Q: The target is a HicB-like antitoxin domain-containing protein from the Patescibacteria group.

Target sequence: MSKNVEYRIEYEIDKETAQVTATVPELNHVSSFGDSFAEAESNVKEAALGYLEMLAKTQHEVPKPAFQTEGTYLKLFIPKIA

Starting nanobody, numbered sequentially: EVQLVESGGGLVQPGGSLRLSCAASGSISSIDIQAWYRQAPGKGRELVAGILSDGDTAYADSVKGRFTISRDNAKNTLYLQMNSLRPEDTAVYYCAFFILPTVEETIALYWGQGTLVTVSS

Folding the sequences together gives this model.
Amino acid sequence: MSKNVEYRIEYEIDKETAQVTATVPELNHVSSFGDSFAEAESNVKEAALGYLEMLAKTQHEVPKPAFQTEGTYLKLFIPKIA
Amino acid sequence: EVQLVESGGGLVQPGGSLRLSCAASGSISSIDIQAWYRQAPGKGRELVAGILSDGDTAYADSVKGRFTISRDNAKNTLYLQMNSLRPEDTAVYYCAFFILPTVEETIALYWGQGTLVTVSS
């Protein structure tokens, strides 16, 4: 039912806006931005959780986290998957 | 650049109906997920209803059978028909679109400003 999942998160600074962009490649490249790494992480977590909730509630497959050994990970709690 | 504007909120008696609209404007190449959320005073935001690009829909248990989500893809507009309204439905309602540009691999979440729905005698 509910479970914790971890997806790799990538950060970059947008040279045009100087904002930090956070992207979750394994979750259909959901992204967001902020004025700091912490803000970008918070915003992308909100987007990722909303995306996952819709996939779960419509019984679509939740993307399987890629096998990764290094990097920064976003930890998410999915209240209901199936 | 992309803007979402909700409309249709207001004061309505229990048992009444309202229809919310959310129009998206700006440079939009495609839309993945469209949803309505609501936030009552002192509570967290919750999903009310959503519709995926393939047309599949989801509803919160508390609104099933009373609310219907629909859309007009030609106008980039999302609707929420709310029937049999109850005082517990009182909240600020927000639309949210997940947009995936066709030449990019990135989905971004956009929120509207919110429209207040008050259900009271």

A: All structures and effects on binding here are computed, and none has been tested experimentally.

Q: What does I107T do in the binder's CDR3?

A: It gives a predicted loss. Ile107 rests against target Asn28, and its backbone pairs with the target strand at His29 and Ser31. Threonine is smaller and more polar, and may support that arrangement less well here, but the variant cannot be placed reliably, so the cause is uncertain.

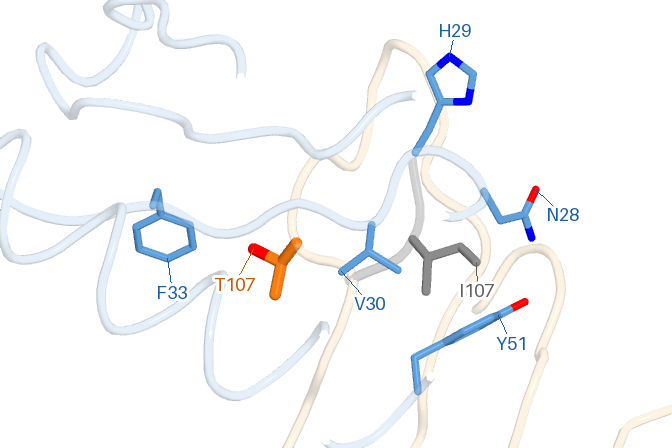
I107T overlaid on the earlier pose near target Asn28, His29 and Val30, with the old side chain gray, the new one orange and target residues blue. Only one of the repeated predictions is pictured each time, with dashes for its possible hydrogen bonds; only those that persist from model to model count as bonds in the text.

Q: What about G50D/T106D, in CDR2 and CDR3?

A: This variant ranks lower than the reference, still the starting design. Binder Gly50 only grazes target Met54, while Thr106 lies against target Ser31. Either aspartate could bring charge where it is poorly accommodated, but with no dependable pose, neither can be singled out.

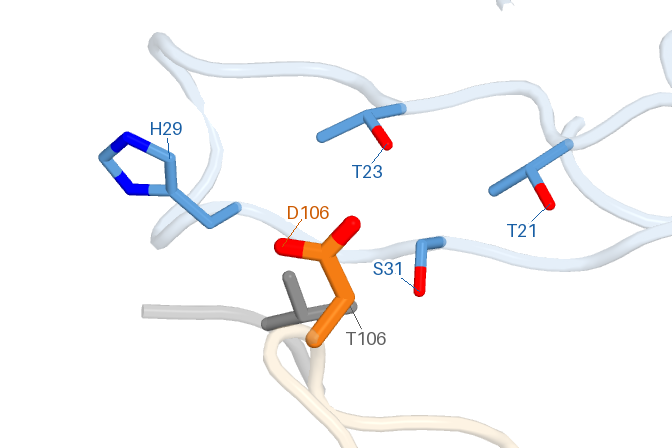
T106D overlaid on the earlier pose, with target Thr21, Thr23, His29 and Ser31.

Q: How does D32L in CDR1 fare?

A: Predicted affinity is about the same. Asp32 lies against target Tyr51 and hydrogen-bonds to it, whereas leucine only brushes target Asn28. That hydrogen bond appears dispensable on its own. The reference stays.

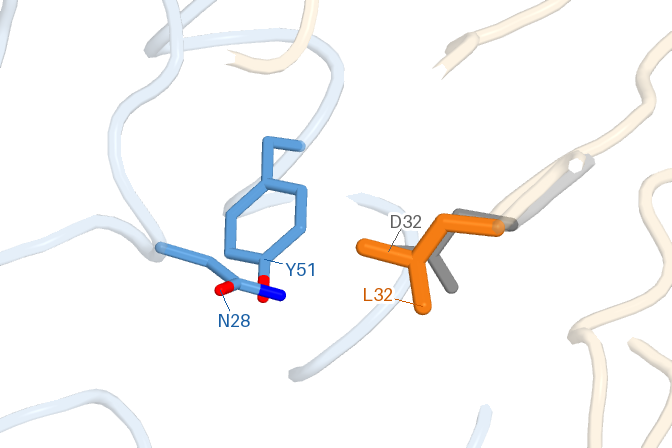
D32L beside target Asn28 and Tyr51.

Q: And L52N/T106P, in CDR2 and CDR3?

A: The pair is predicted to destabilize the complex. Leu52 covers target Met54, Thr58 and His60, and asparagine offers less nonpolar surface for that patch. Proline removes a backbone NH and constrains the loop where Thr106 meets target Ser31. Either could matter, but no trustworthy pose emerges to distinguish them.

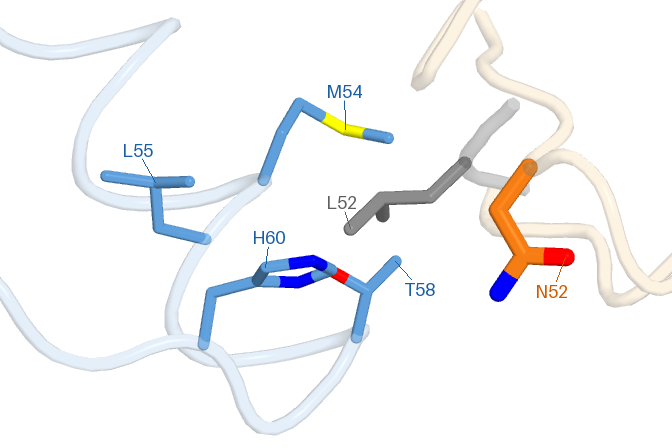
L52N with target Met54, Leu55, Thr58 and His60.

Q: What happens with D54N in CDR2?

A: The ranking is essentially unchanged, so the reference stays. Asp54 hydrogen-bonds to target His60, while the neutral asparagine hardly reaches it. Binder Asp56 switches from resting against that histidine to hydrogen-bonding with it, which may compensate.

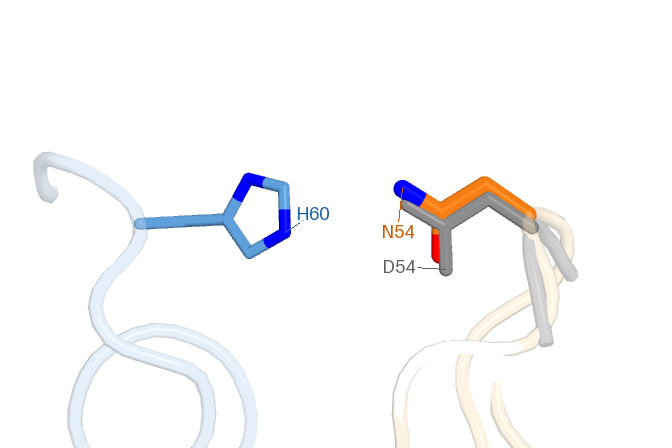
D54N beside target His60.

Q: What does T106K do in CDR3?

A: It brings a predicted gain and becomes the reference. Threonine contacts only target Ser31. Lysine keeps that contact, extends along target Thr23 and forms a salt bridge with target Glu12. Its length and positive tip seem well matched to a strand surface with an acidic residue within reach.

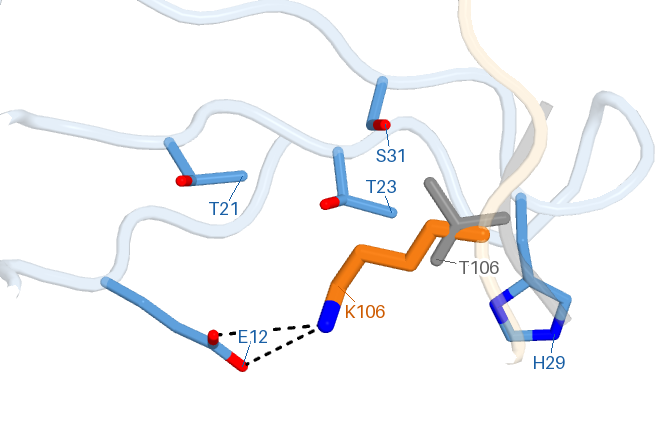
T106K with target Glu12, Thr21, Thr23, His29 and Ser31.

Q: With Lys106 in place, how does D32L/D54S compare?

A: Predicted affinity is lower. In this reference, Asp32 hydrogen-bonds to target Asn28 and Tyr51, and Asp54 to target His60. Leucine merely skims Asn28, serine makes no lasting contact, and binder Phe98 loses touch with target Val30. D32L alone was tolerated earlier, so the cost may come from serine or from giving up both polar attachments together.

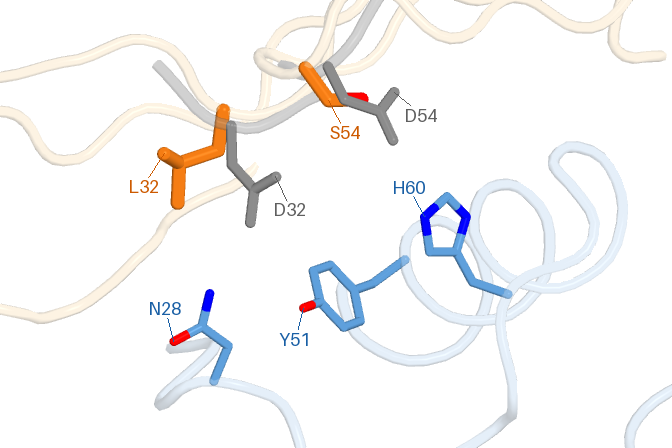
D32L/D54S with target Asn28, Tyr51 and His60.

Q: What about D56E in CDR2?

A: It ranks lower. Glutamate keeps the aspartate's contacts with target Thr58 and His60 and adds a hydrogen bond to His60, while binder Ala58 reaches target Met54. However, framework residues Arg45 and Trp111 lose their salt bridge and packing, respectively, with target Glu46, and binder Phe98 leaves target Gly50. Those distant losses may outweigh the local additions.

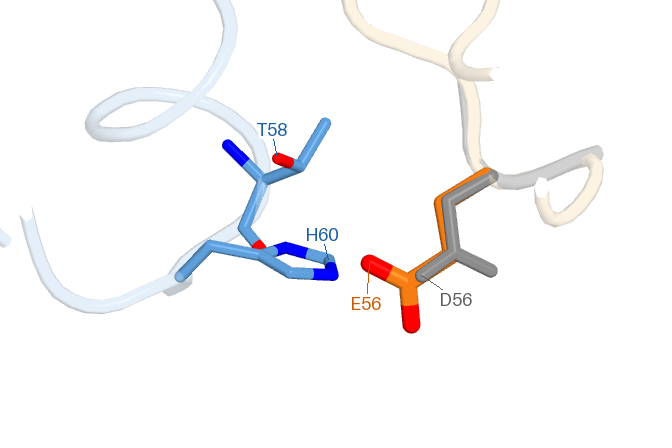
D56E beside target Thr58 and His60.

Q: How does L52M in CDR2 turn out?

A: It is predicted to stabilize the complex and is carried forward. Methionine touches the same target residues as leucine: Met54, Thr58 and His60. Binder Ala58 also gains contact with Met54. A flexible, unbranched side chain plausibly lets CDR2 settle more closely against the end of this helix.

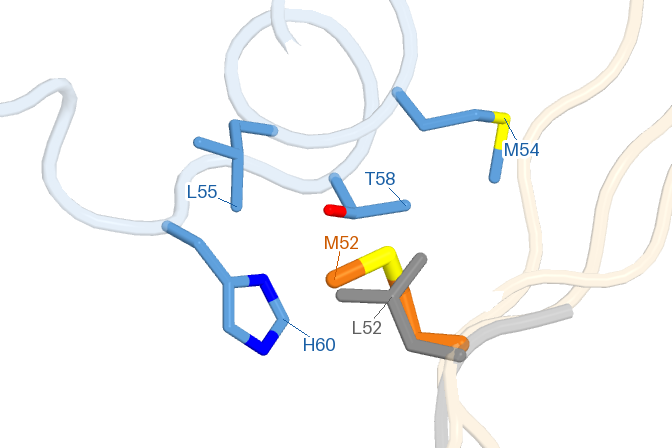
L52M with target Met54, Leu55, Thr58 and His60.

Q: What comes of A58T/F98Y, in CDR2 and CDR3?

A: The variant ranks higher and becomes the reference. Binder Thr58 keeps alanine's contacts with target Met54 and Lys57 and also reaches the target's own Thr58. Like phenylalanine, Tyr98 sits against target Val30, Ala47 and Tyr51. It gives up target Gly50 but hydrogen-bonds to the backbone of Ala47 and Tyr51. Both fuller packing and the added hydroxyl could help, though neither change is assessed alone.

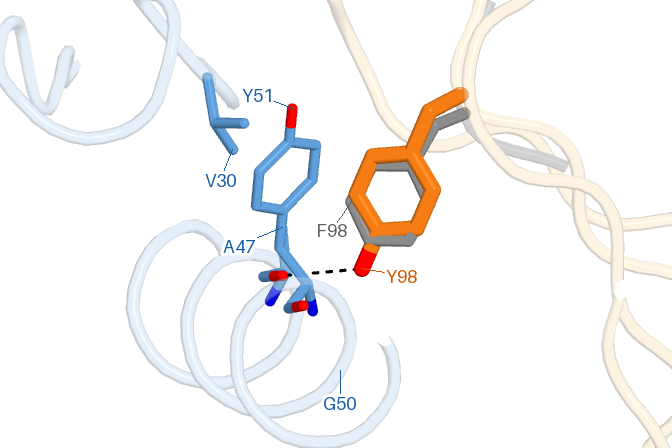
F98Y with target Val30, Ala47, Gly50 and Tyr51.

Q: And M52Y in CDR2?

A: That is a predicted loss, so Met52 stays. Tyrosine retains target Thr58 and His60 but trades target Met54 for Leu55. The rigid ring may be unable to fit against Met54 as leucine and methionine both do.

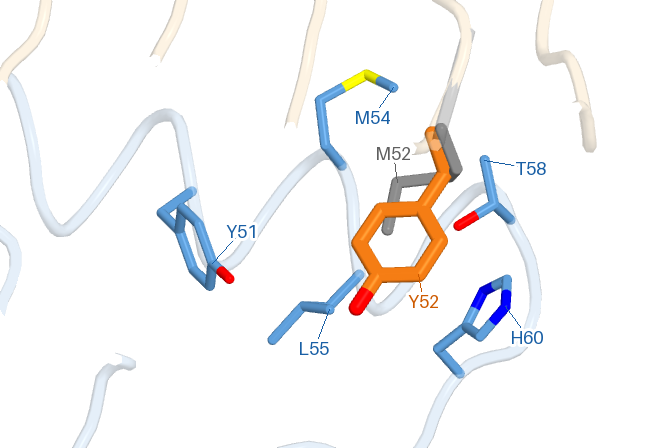
M52Y with target Tyr51, Met54, Leu55, Thr58 and His60.

Q: What does D56E do on the current reference?

A: This time predicted affinity holds level, and Asp56 is retained. Both acids lie against target Thr58 and His60, with neither the extra hydrogen bond nor the distant losses seen before. The earlier penalty thus seems to depend on the surrounding residues, and extra length helps in neither setting.

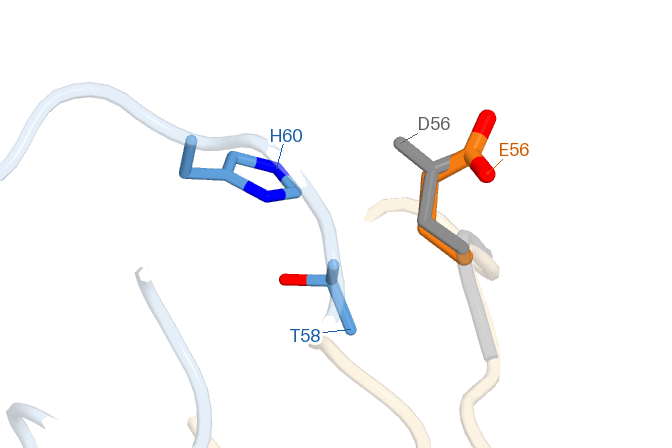
D56E next to target Thr58 and His60.

Q: How does D32E/A108F, in CDR1 and CDR3, compare?

A: Predicted affinity is higher, and both changes are kept. Ala108 scarcely meets target Ser31, whereas phenylalanine spreads across target Ser31, Ser32 and Phe33. Binder Lys106 also reaches target Thr21. Meanwhile, Glu32 gives up the aspartate's hydrogen bonds to target Asn28 and Tyr51, only grazing Asn28. Binder Ile107 loses a hydrogen bond to Ser31 but keeps its backbone pairing. Aromatic coverage of the strand is a plausible explanation, although no variant separates the two changes.

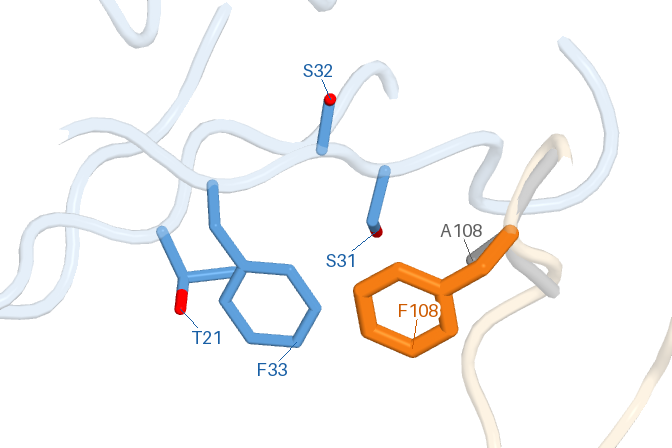
A108F with target Thr21, Ser31, Ser32 and Phe33.

Q: What about D56I in CDR2?

A: There is no clear predicted gain or loss, and the reference stands. Asp56 now touches only target His60. Isoleucine adds target Thr58, but the salt bridge from binder Arg45 to target Glu46 disappears. These effects may cancel, or both may be minor.

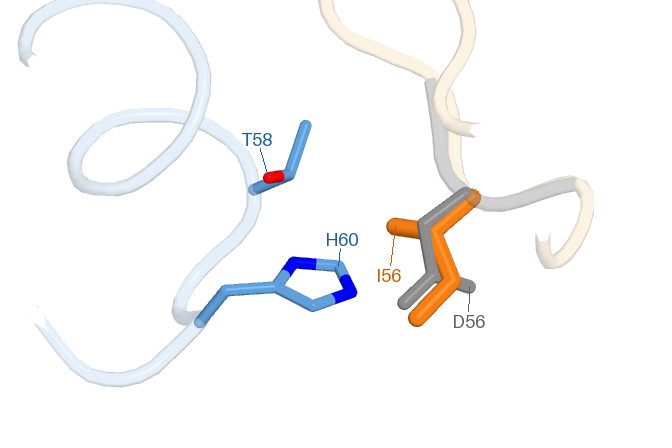
D56I beside target Thr58 and His60.

Q: And the combination D56I/I107T?

A: It ranks about level with the reference and is not adopted. Ile56 again adds target Thr58 to the His60 contact. Thr107 keeps the backbone pairing with target His29 and Ser31, and replaces isoleucine's packing against target Asn28 with a hydrogen bond to that residue's backbone. Binder Lys106 loses target Thr23. I107T gave a predicted loss in the starting design, so the contacts acquired since may make this position more forgiving.

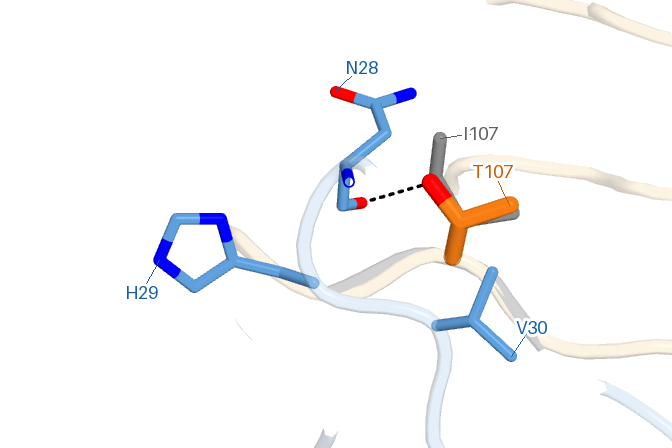
I107T with target Asn28, His29 and Val30.

Q: What does D56I/P101E do, in CDR2 and CDR3?

A: Predicted affinity is much the same, leaving the reference in place. Ile56 lies against target Thr58 and His60 as before, and neither proline nor glutamate at binder position 101 engages the target consistently. Binder Ile107 picks up target Val30, while Lys106 lets go of target Thr21. The new charge apparently finds no partner.

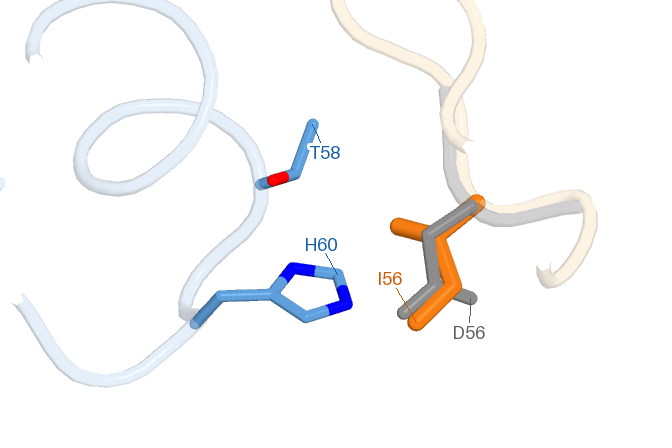
D56I next to target Thr58 and His60.

Q: Which design is best overall?

A: The one carrying D32E/L52M/A58T/F98Y/T106K/A108F. It ranks far higher than the start, and its interface is modelled with confidence.

Final sequence: EVQLVESGGGLVQPGGSLRLSCAASGSISSIEIQAWYRQAPGKGRELVAGIMSDGDTTYADSVKGRFTISRDNAKNTLYLQMNSLRPEDTAVYYCAFYILPTVEEKIFLYWGQGTLVTVSS

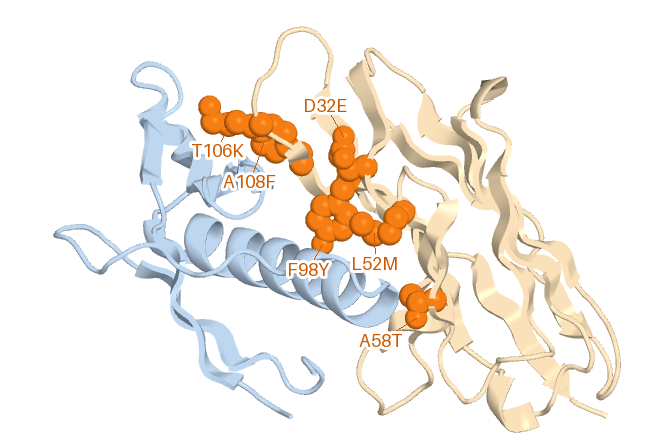
The final complex, with the target pale blue, the binder pale orange and side chains that differ from the start as orange spheres.

Q: What does this target want from a binder?

A: The predictions favor a binder that holds both the target's strands and its helix. Along the strands, they favor a long, positive side chain at binder position 106 to reach target Glu12, and backbone pairing from position 107 to target His29 and Ser31. An aromatic ring at 108 covers target Ser31 through Phe33, though its benefit is seen only alongside D32E.

On the helix, they favor a flexible, nonpolar residue at binder position 52 against target Met54. The pairing of binder Thr58 and Tyr98 adds packing and hydrogen bonds to the helix backbone. Binder Ile33, Leu47 and Leu109 supply further nonpolar contact, Arg45 pairs with target Glu46, and Asp54 bonds to target His60, though asparagine is tolerated there.

The predictions argue against tyrosine at binder position 52 and against the combinations G50D/T106D, L52N/T106P and D32L/D54S, whose individual costs are unresolved. I107T and D56E are neutral at best, and the changes tried at binder positions 56 and 101 offer no predicted gain. An added contact is best judged together with what happens across the rest of the interface.